# Side-chain swaps in a nanobody against a Prevotellaceae pyrophosphokinase

The target is 2-amino-4-hydroxy-6-hydroxymethyldihydropteridine pyrophosphokinase from Prevotellaceae.

Target sequence: MKVHEVIISLASNENQEANMAKAREQLTQLMVEVHFTSAIWTEPVNTSRKEPYLNQLCKGTTTFGEGLLCEVLKETEKRLGRTRNEDGIVAIDLDLLQYDDQRHHLRDWSRDYVKNLLNEL

Starting nanobody, numbered sequentially along the chain: EVQLLESGGGEVQPGGSLRLSCAASGFSMYFIFMHWYRQAPGKQREWVSTIAHDGGASYASSVKGRFTISRDNAKNTLYLQMSSLRAEDTAVYYCAKKVASGARGRITFYWGQGTLVTVKP

This is the structural model for those sequences.
């Protein structure tokens, strides 16, 4: 069974603790091994919605190929209530930051809260 | 409510075979890693096998080549085909899924009730 190392960011600005708990459970089901960082609050930036974000990272191993993993993450966002039509509401956001040696969302890697959470992995 | 119900255990002579089943309810196995663990008398529970969503499988070295994990997503059922059984395979066998709990997403397992496999001398 070939496994891939992944890092996924979790974020929510609506029903944040409940939605993060649901997301953690869903991500755990996709992984052979899995570890979560602490969850930390950040203030919204450049948005009309003023509710804070709860943020967390997940590091794990999975057998999903990158393309299928991204599709499953998008489907998970939909199941947990993400809508494209809501003003700034993020029930859950699941972003693949790293798949094996390939990094994604490069601007996120430079953010202070991401750096701090990465140190917990 | 999540339930995992193992069956198929029993007494068998060395070299014999058994097929264990685990009927799941309260969730879909689709996309989920499922696991078999076992616990021999006086020992800690140990990993036996894991199966990925696409049927990819991994095995503990002590059972590789003798045990085959499989799944039927349509029946929401996990299987363990055991052959060439040995006295050291005597244990209660558990079907399991990972769960995440608390704000840090601590990983634990949801276990079935177990099914006893006894390999007679």

All structures and binding effects described here come from computation, not measurement.

## Design 1

Here tyrosine in place of Gly102 sharply lowers predicted binding. In the starting nanobody, this CDR3 glycine hydrogen-bonds through its backbone to target Arg24, on a helix. The variant has no reliable bound structure, so the loop probably lies too close to the helix to admit a ring. The starting nanobody remains the parent sequence, the best so far and the basis for the next swap.

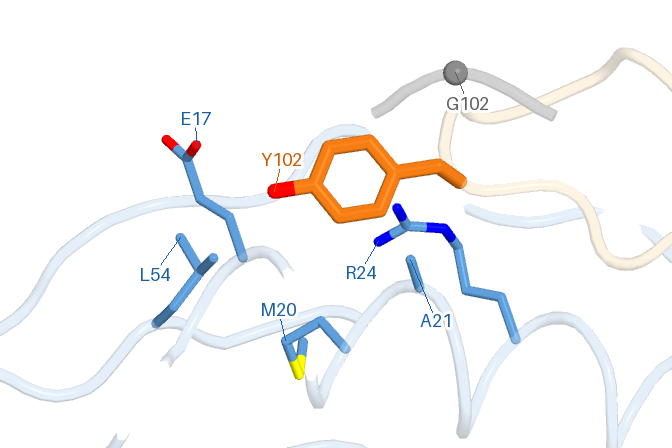
Tyrosine (orange) in place of Gly102 (gray), laid onto the parent's pose, with target Met20, Ala21 and Arg24 in blue. Throughout, dashed lines are the polar contacts of just the one model drawn; the discussion ignores those that don't recur across predictions.

## Design 2

Swapping in tyrosine for Phe31 and glycine for Thr108 is predicted to make a stronger binder. In CDR1, Tyr31 keeps the ring's contacts with target Phe64 and Val72, while neither residue at binder position 108 touches the target steadily. Target Gln29 gains a hydrogen bond to binder Lys97 and loses one to the backbone of binder Lys98. Neither swap can be credited alone, and both enter the parent sequence.

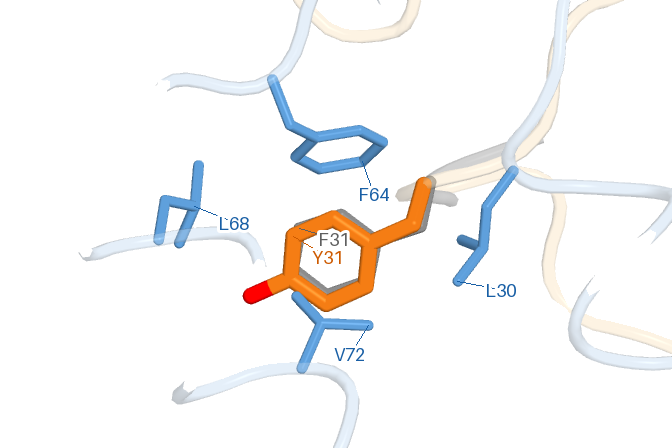
Tyrosine in place of Phe31, with target Leu30, Phe64, Leu68 and Val72.

## Design 3

With isoleucine in place of Val99 and arginine in place of Gly105, the modelled interaction is greatly weakened. In the parent's CDR3, Val99 rests against target Glu25, and Gly105 grazes target Arg24 and Phe36. No convincing complex emerges. A long, positive side chain near target Arg24 could cause crowding or repulsion, but the paired swaps leave the cause open. Both are dropped.

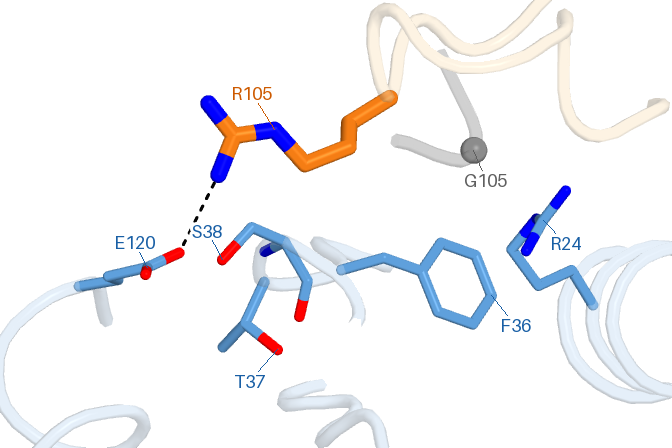
Arginine in place of Gly105, with target Arg24, Phe36 and Glu120.

## Design 4

Tryptophan in place of Phe33, set against the parent sequence, is predicted to be far weaker. This CDR1 phenylalanine contacts target Leu30, Met31, Val32 and Thr63, and shares a backbone-to-backbone hydrogen bond with target Gln29. The variant cannot be placed reliably, perhaps because the larger ring holds the two backbones apart. Phe33 stays.

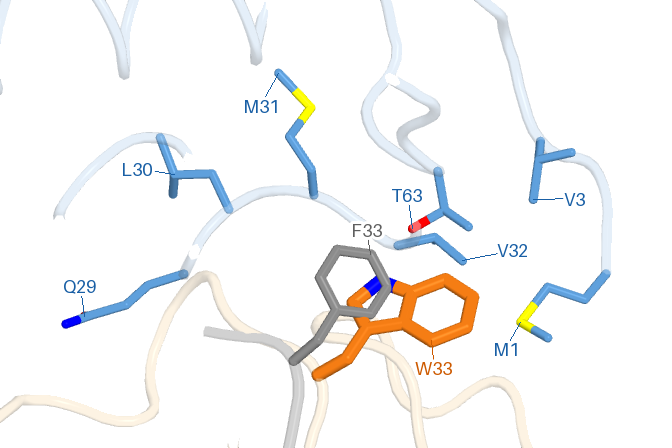
Tryptophan in place of Phe33, with target Gln29, Met31, Val32 and Thr63.

## Design 5

The variant with alanine in place of Lys98 looks, in the prediction, like a much worse binder than the parent sequence. Lys98 reaches from CDR3 to hydrogen-bond with the backbone of target Val32, on a strand. Alanine has neither the length nor the amino group for this, which may explain why no dependable binding mode appears. The lysine is kept.

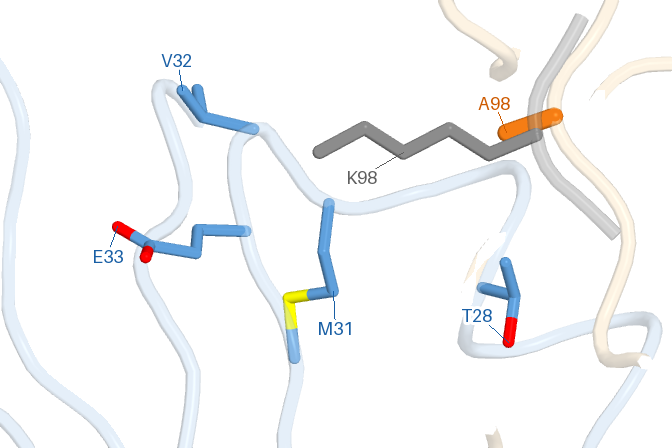
Alanine in place of Lys98, with target Thr28, Val32 and Glu33.

## Design 6

After threonine is put in place of Ala52 and tyrosine in place of Arg104, the computed affinity is far lower. Ala52, in CDR2, sits against target Thr63. Arg104, in CDR3, lies along target Thr37 and Ser38, hydrogen-bonds to the target backbone at Phe36 and Thr37, and forms a salt bridge with target Glu120. The variant finds no settled position. Losing the charge pair is a plausible cause, though the bulkier threonine may contribute. Neither swap is kept.

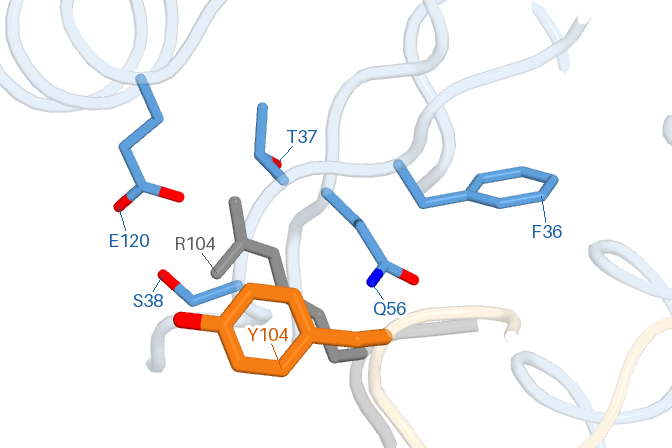
Tyrosine in place of Arg104, with target Phe36, Thr37, Ser38 and Glu120.

## Design 7

Here leucine in place of Ile32 and arginine in place of Gly102 greatly lower predicted binding. The parent's Ile32, in CDR1, touches target Gln29, and its Gly102 backbone bonds to target Arg24. As in Design 1, giving position 102 a side chain coincides with the loss of a credible complex. That casts suspicion on the arginine without clearing the leucine, and both are discarded.

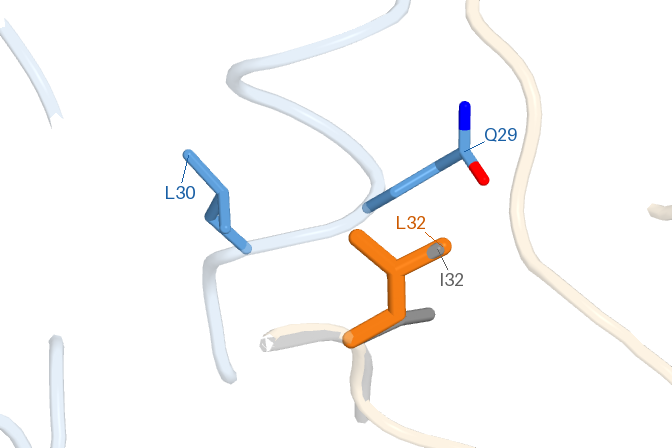
Leucine in place of Ile32, with target Gln29 and Leu30.

## Design 8

Swapping in alanine for Gly105 and phenylalanine for Ile107 is expected to leave a much weaker binder. In the parent's CDR3, Gly105 brushes target Arg24 and Phe36, while Ile107 nestles against target Thr28, Val34 and Phe36. The variant's placement is uncertain. Both swaps add bulk, and either might distort a closely fitted loop. The parent sequence stands.

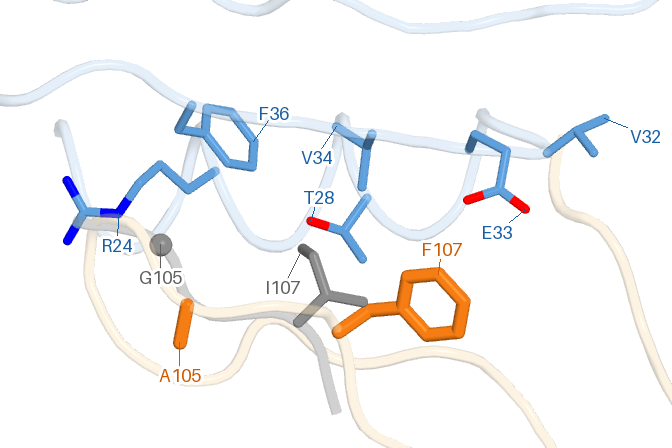
Phenylalanine in place of Ile107 and alanine in place of Gly105, with target Arg24, Thr28, Val34 and Phe36.

## Design 9

With glycine in place of Ala103, the modelled interaction is essentially preserved. This CDR3 residue keeps its backbone hydrogen bond to target Gln56 and loses the one to target Arg24. Neither that second bond nor the methyl group seems to matter much. With no gain, Ala103 stays.

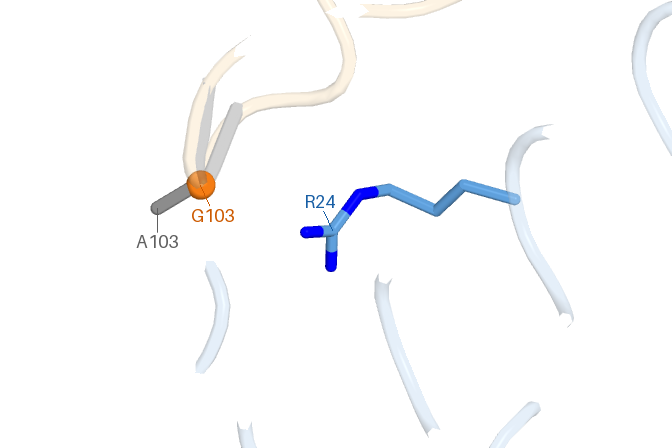
Glycine in place of Ala103, with target Arg24.

## Design 10

Threonine in place of Val99, compared with the parent sequence, is predicted to bind more strongly. The two side chains are similar in shape, but threonine's hydroxyl turns a packing contact with target Glu25 into a hydrogen bond. Meanwhile, binder Ile107 loses contact with target Thr28. A hydroxyl may suit the acidic neighbor in this setting, although that does not show the bond is necessary. Thr99 is carried forward.

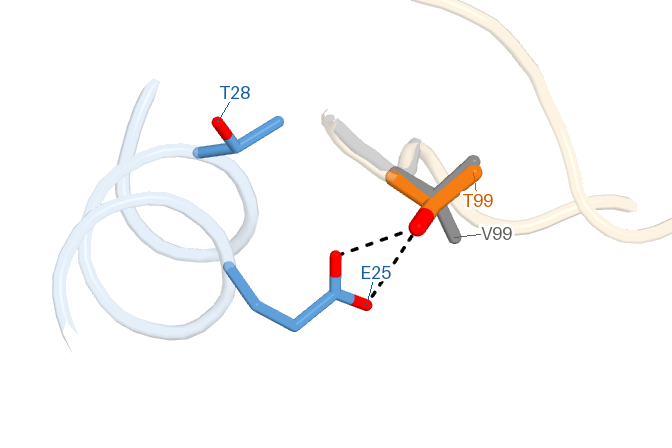
Threonine in place of Val99, with target Glu25 and Thr28.

## Design 11

The variant with valine in place of Phe33 looks like a far better binder in the prediction. Valine keeps the backbone hydrogen bond with target Gln29 and the contacts with target Met31 and Val32, but gives up target Leu30 and Thr63. Binder His53 now touches and hydrogen-bonds to that threonine, and binder Lys98 gains a salt bridge with target Glu33.

Together with the tryptophan result, this suggests that a large ring crowds the site, whereas a compact side chain lets other residues close in. Val33 joins the parent sequence.

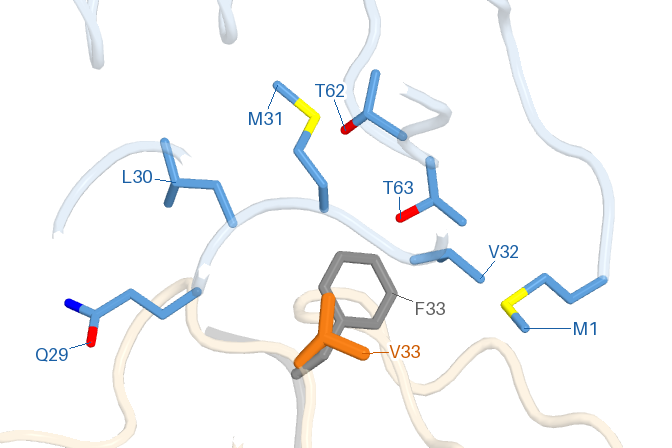
Valine in place of Phe33, with target Gln29, Met31, Val32 and Thr63.

## Design 12

After phenylalanine is put in place of His53, the computed affinity is about the same. This CDR2 position still meets target Phe64 and now reaches target Leu68, but loses its packing and hydrogen bond with target Thr63. Binder Asp54 bonds to that threonine instead, so the gains and losses may cancel. His53 is retained.

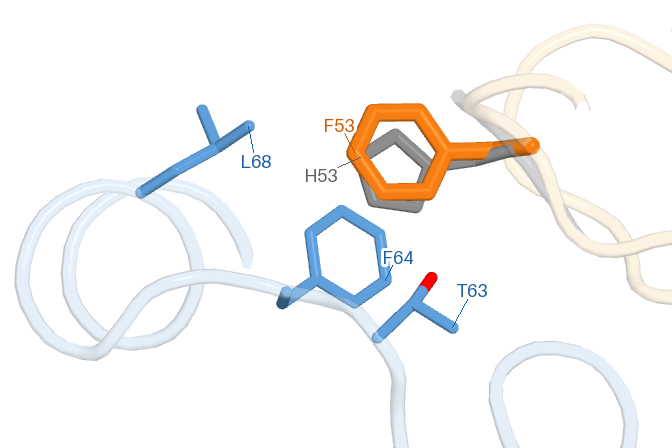
Phenylalanine in place of His53, with target Thr63, Phe64 and Leu68.

## Design 13

Here leucine in place of Thr50 keeps predicted binding roughly steady. The CDR2 threonine only skims target Met1, whereas the longer leucine lies against it. Chain ends are often mobile, which may be why the added contact earns little. The swap is not adopted.

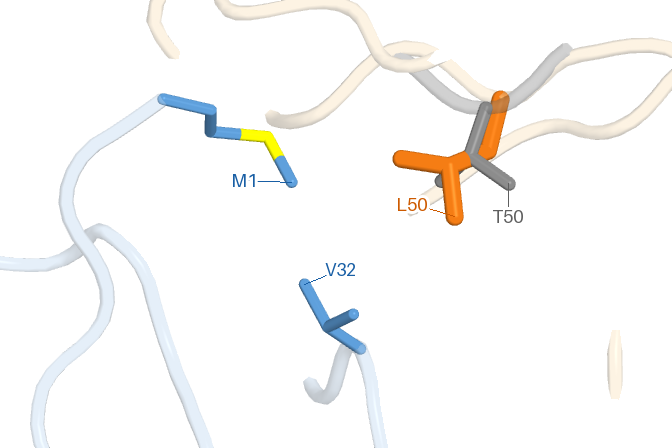
Leucine in place of Thr50, with target Met1 and Val32.

## Design 14

Swapping in leucine for Ile32, this time alone, is expected to leave an about equally good binder. Both isomers rest on target Gln29, and binder Thr99 shifts from hydrogen bonding to simple contact with target Glu25. This tolerance points to Arg102 as the likelier problem in Design 7, although the parent sequence has since changed. Ile32 stays.

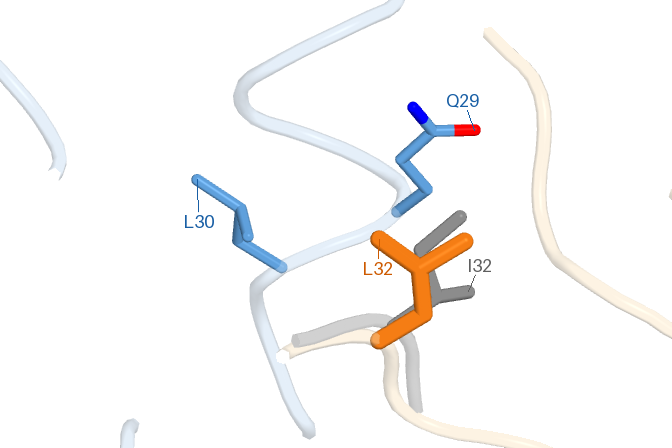
Leucine in place of Ile32, with target Gln29 and Leu30.

## Design 15

With proline in place of Val33, the modelled interaction is severely weakened. Proline keeps the contacts with target Met31 and Val32 and adds target Leu30, but the backbone hydrogen bond with target Gln29 disappears. New backbone bonds from binder Ala103 to target Arg24 and from binder Arg104 to target Gln56 do not compensate. Proline has no amide hydrogen to donate and restricts the backbone, either of which could account for the loss. Val33 is kept.

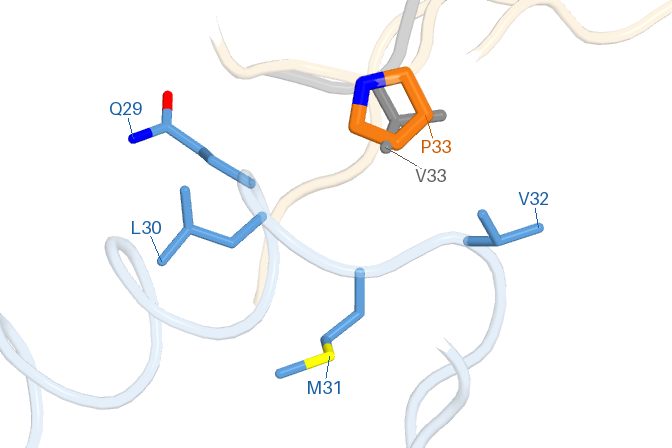
Proline in place of Val33, with target Gln29, Leu30, Met31 and Val32.

## Design 16

Isoleucine in place of Thr99, against the parent sequence, is predicted to be roughly equivalent. The hydrogen bond to target Glu25 gives way to packing, and as in Design 14 its loss has no clear cost. The contacts therefore do not fully explain threonine's earlier advantage over valine. Thr99 remains.

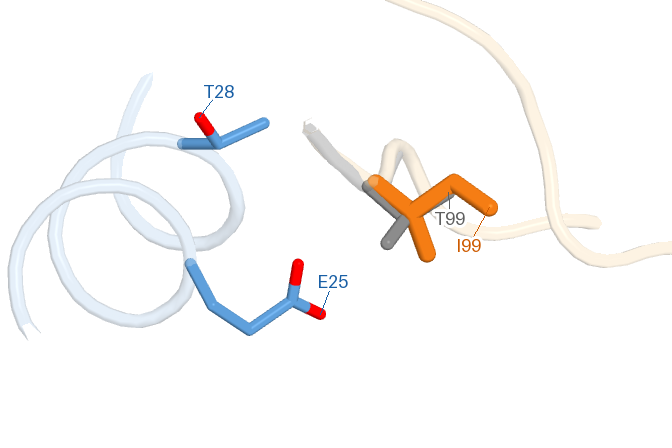
Isoleucine in place of Thr99, with target Glu25 and Thr28.

## The resulting nanobody

Design 11 is the best overall and is predicted to bind far better than the starting nanobody. It carries tyrosine in place of Phe31, valine in place of Phe33, threonine in place of Val99 and glycine in place of Thr108.

Its sequence: EVQLLESGGGEVQPGGSLRLSCAASGFSMYYIVMHWYRQAPGKQREWVSTIAHDGGASYASSVKGRFTISRDNAKNTLYLQMSSLRAEDTAVYYCAKKTASGARGRIGFYWGQGTLVTVKP

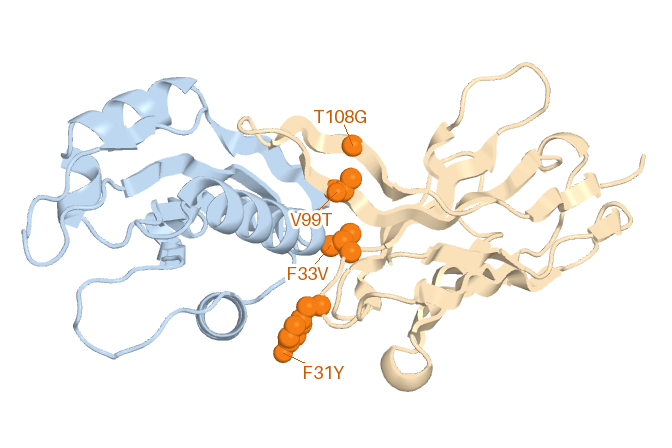
The whole complex, with the target pale blue, the nanobody pale orange and the side chains that differ from the start as orange spheres.

## What this target wants from a binder

In CDR1, the predictions favor an aromatic ring at position 31, against target Phe64 and Val72. Above all, they favor a compact hydrophobic residue at position 33, valine here, whose backbone can bond to target Gln29. In CDR2, either histidine or phenylalanine at position 53 serves beside target Phe64.

In CDR3, the favored design sets positive charges against the target's acids: binder Lys97, Lys98 and Arg104 pair with target Glu25, Glu33 and Glu120, respectively, though only Lys98 is tested alone. It also keeps glycine at position 102, beside target Arg24, and isoleucine at 107, on target Val34 and Phe36. Threonine and isoleucine do about equally well at binder position 99, and positions 32, 50 and 103 tolerate the single swaps tried.

The predictions argue against tryptophan or proline at binder position 33, alanine at 98 and bulk at 102. On the less direct evidence of paired swaps, they also discourage replacing Arg104 or enlarging binder residues 105 and 107.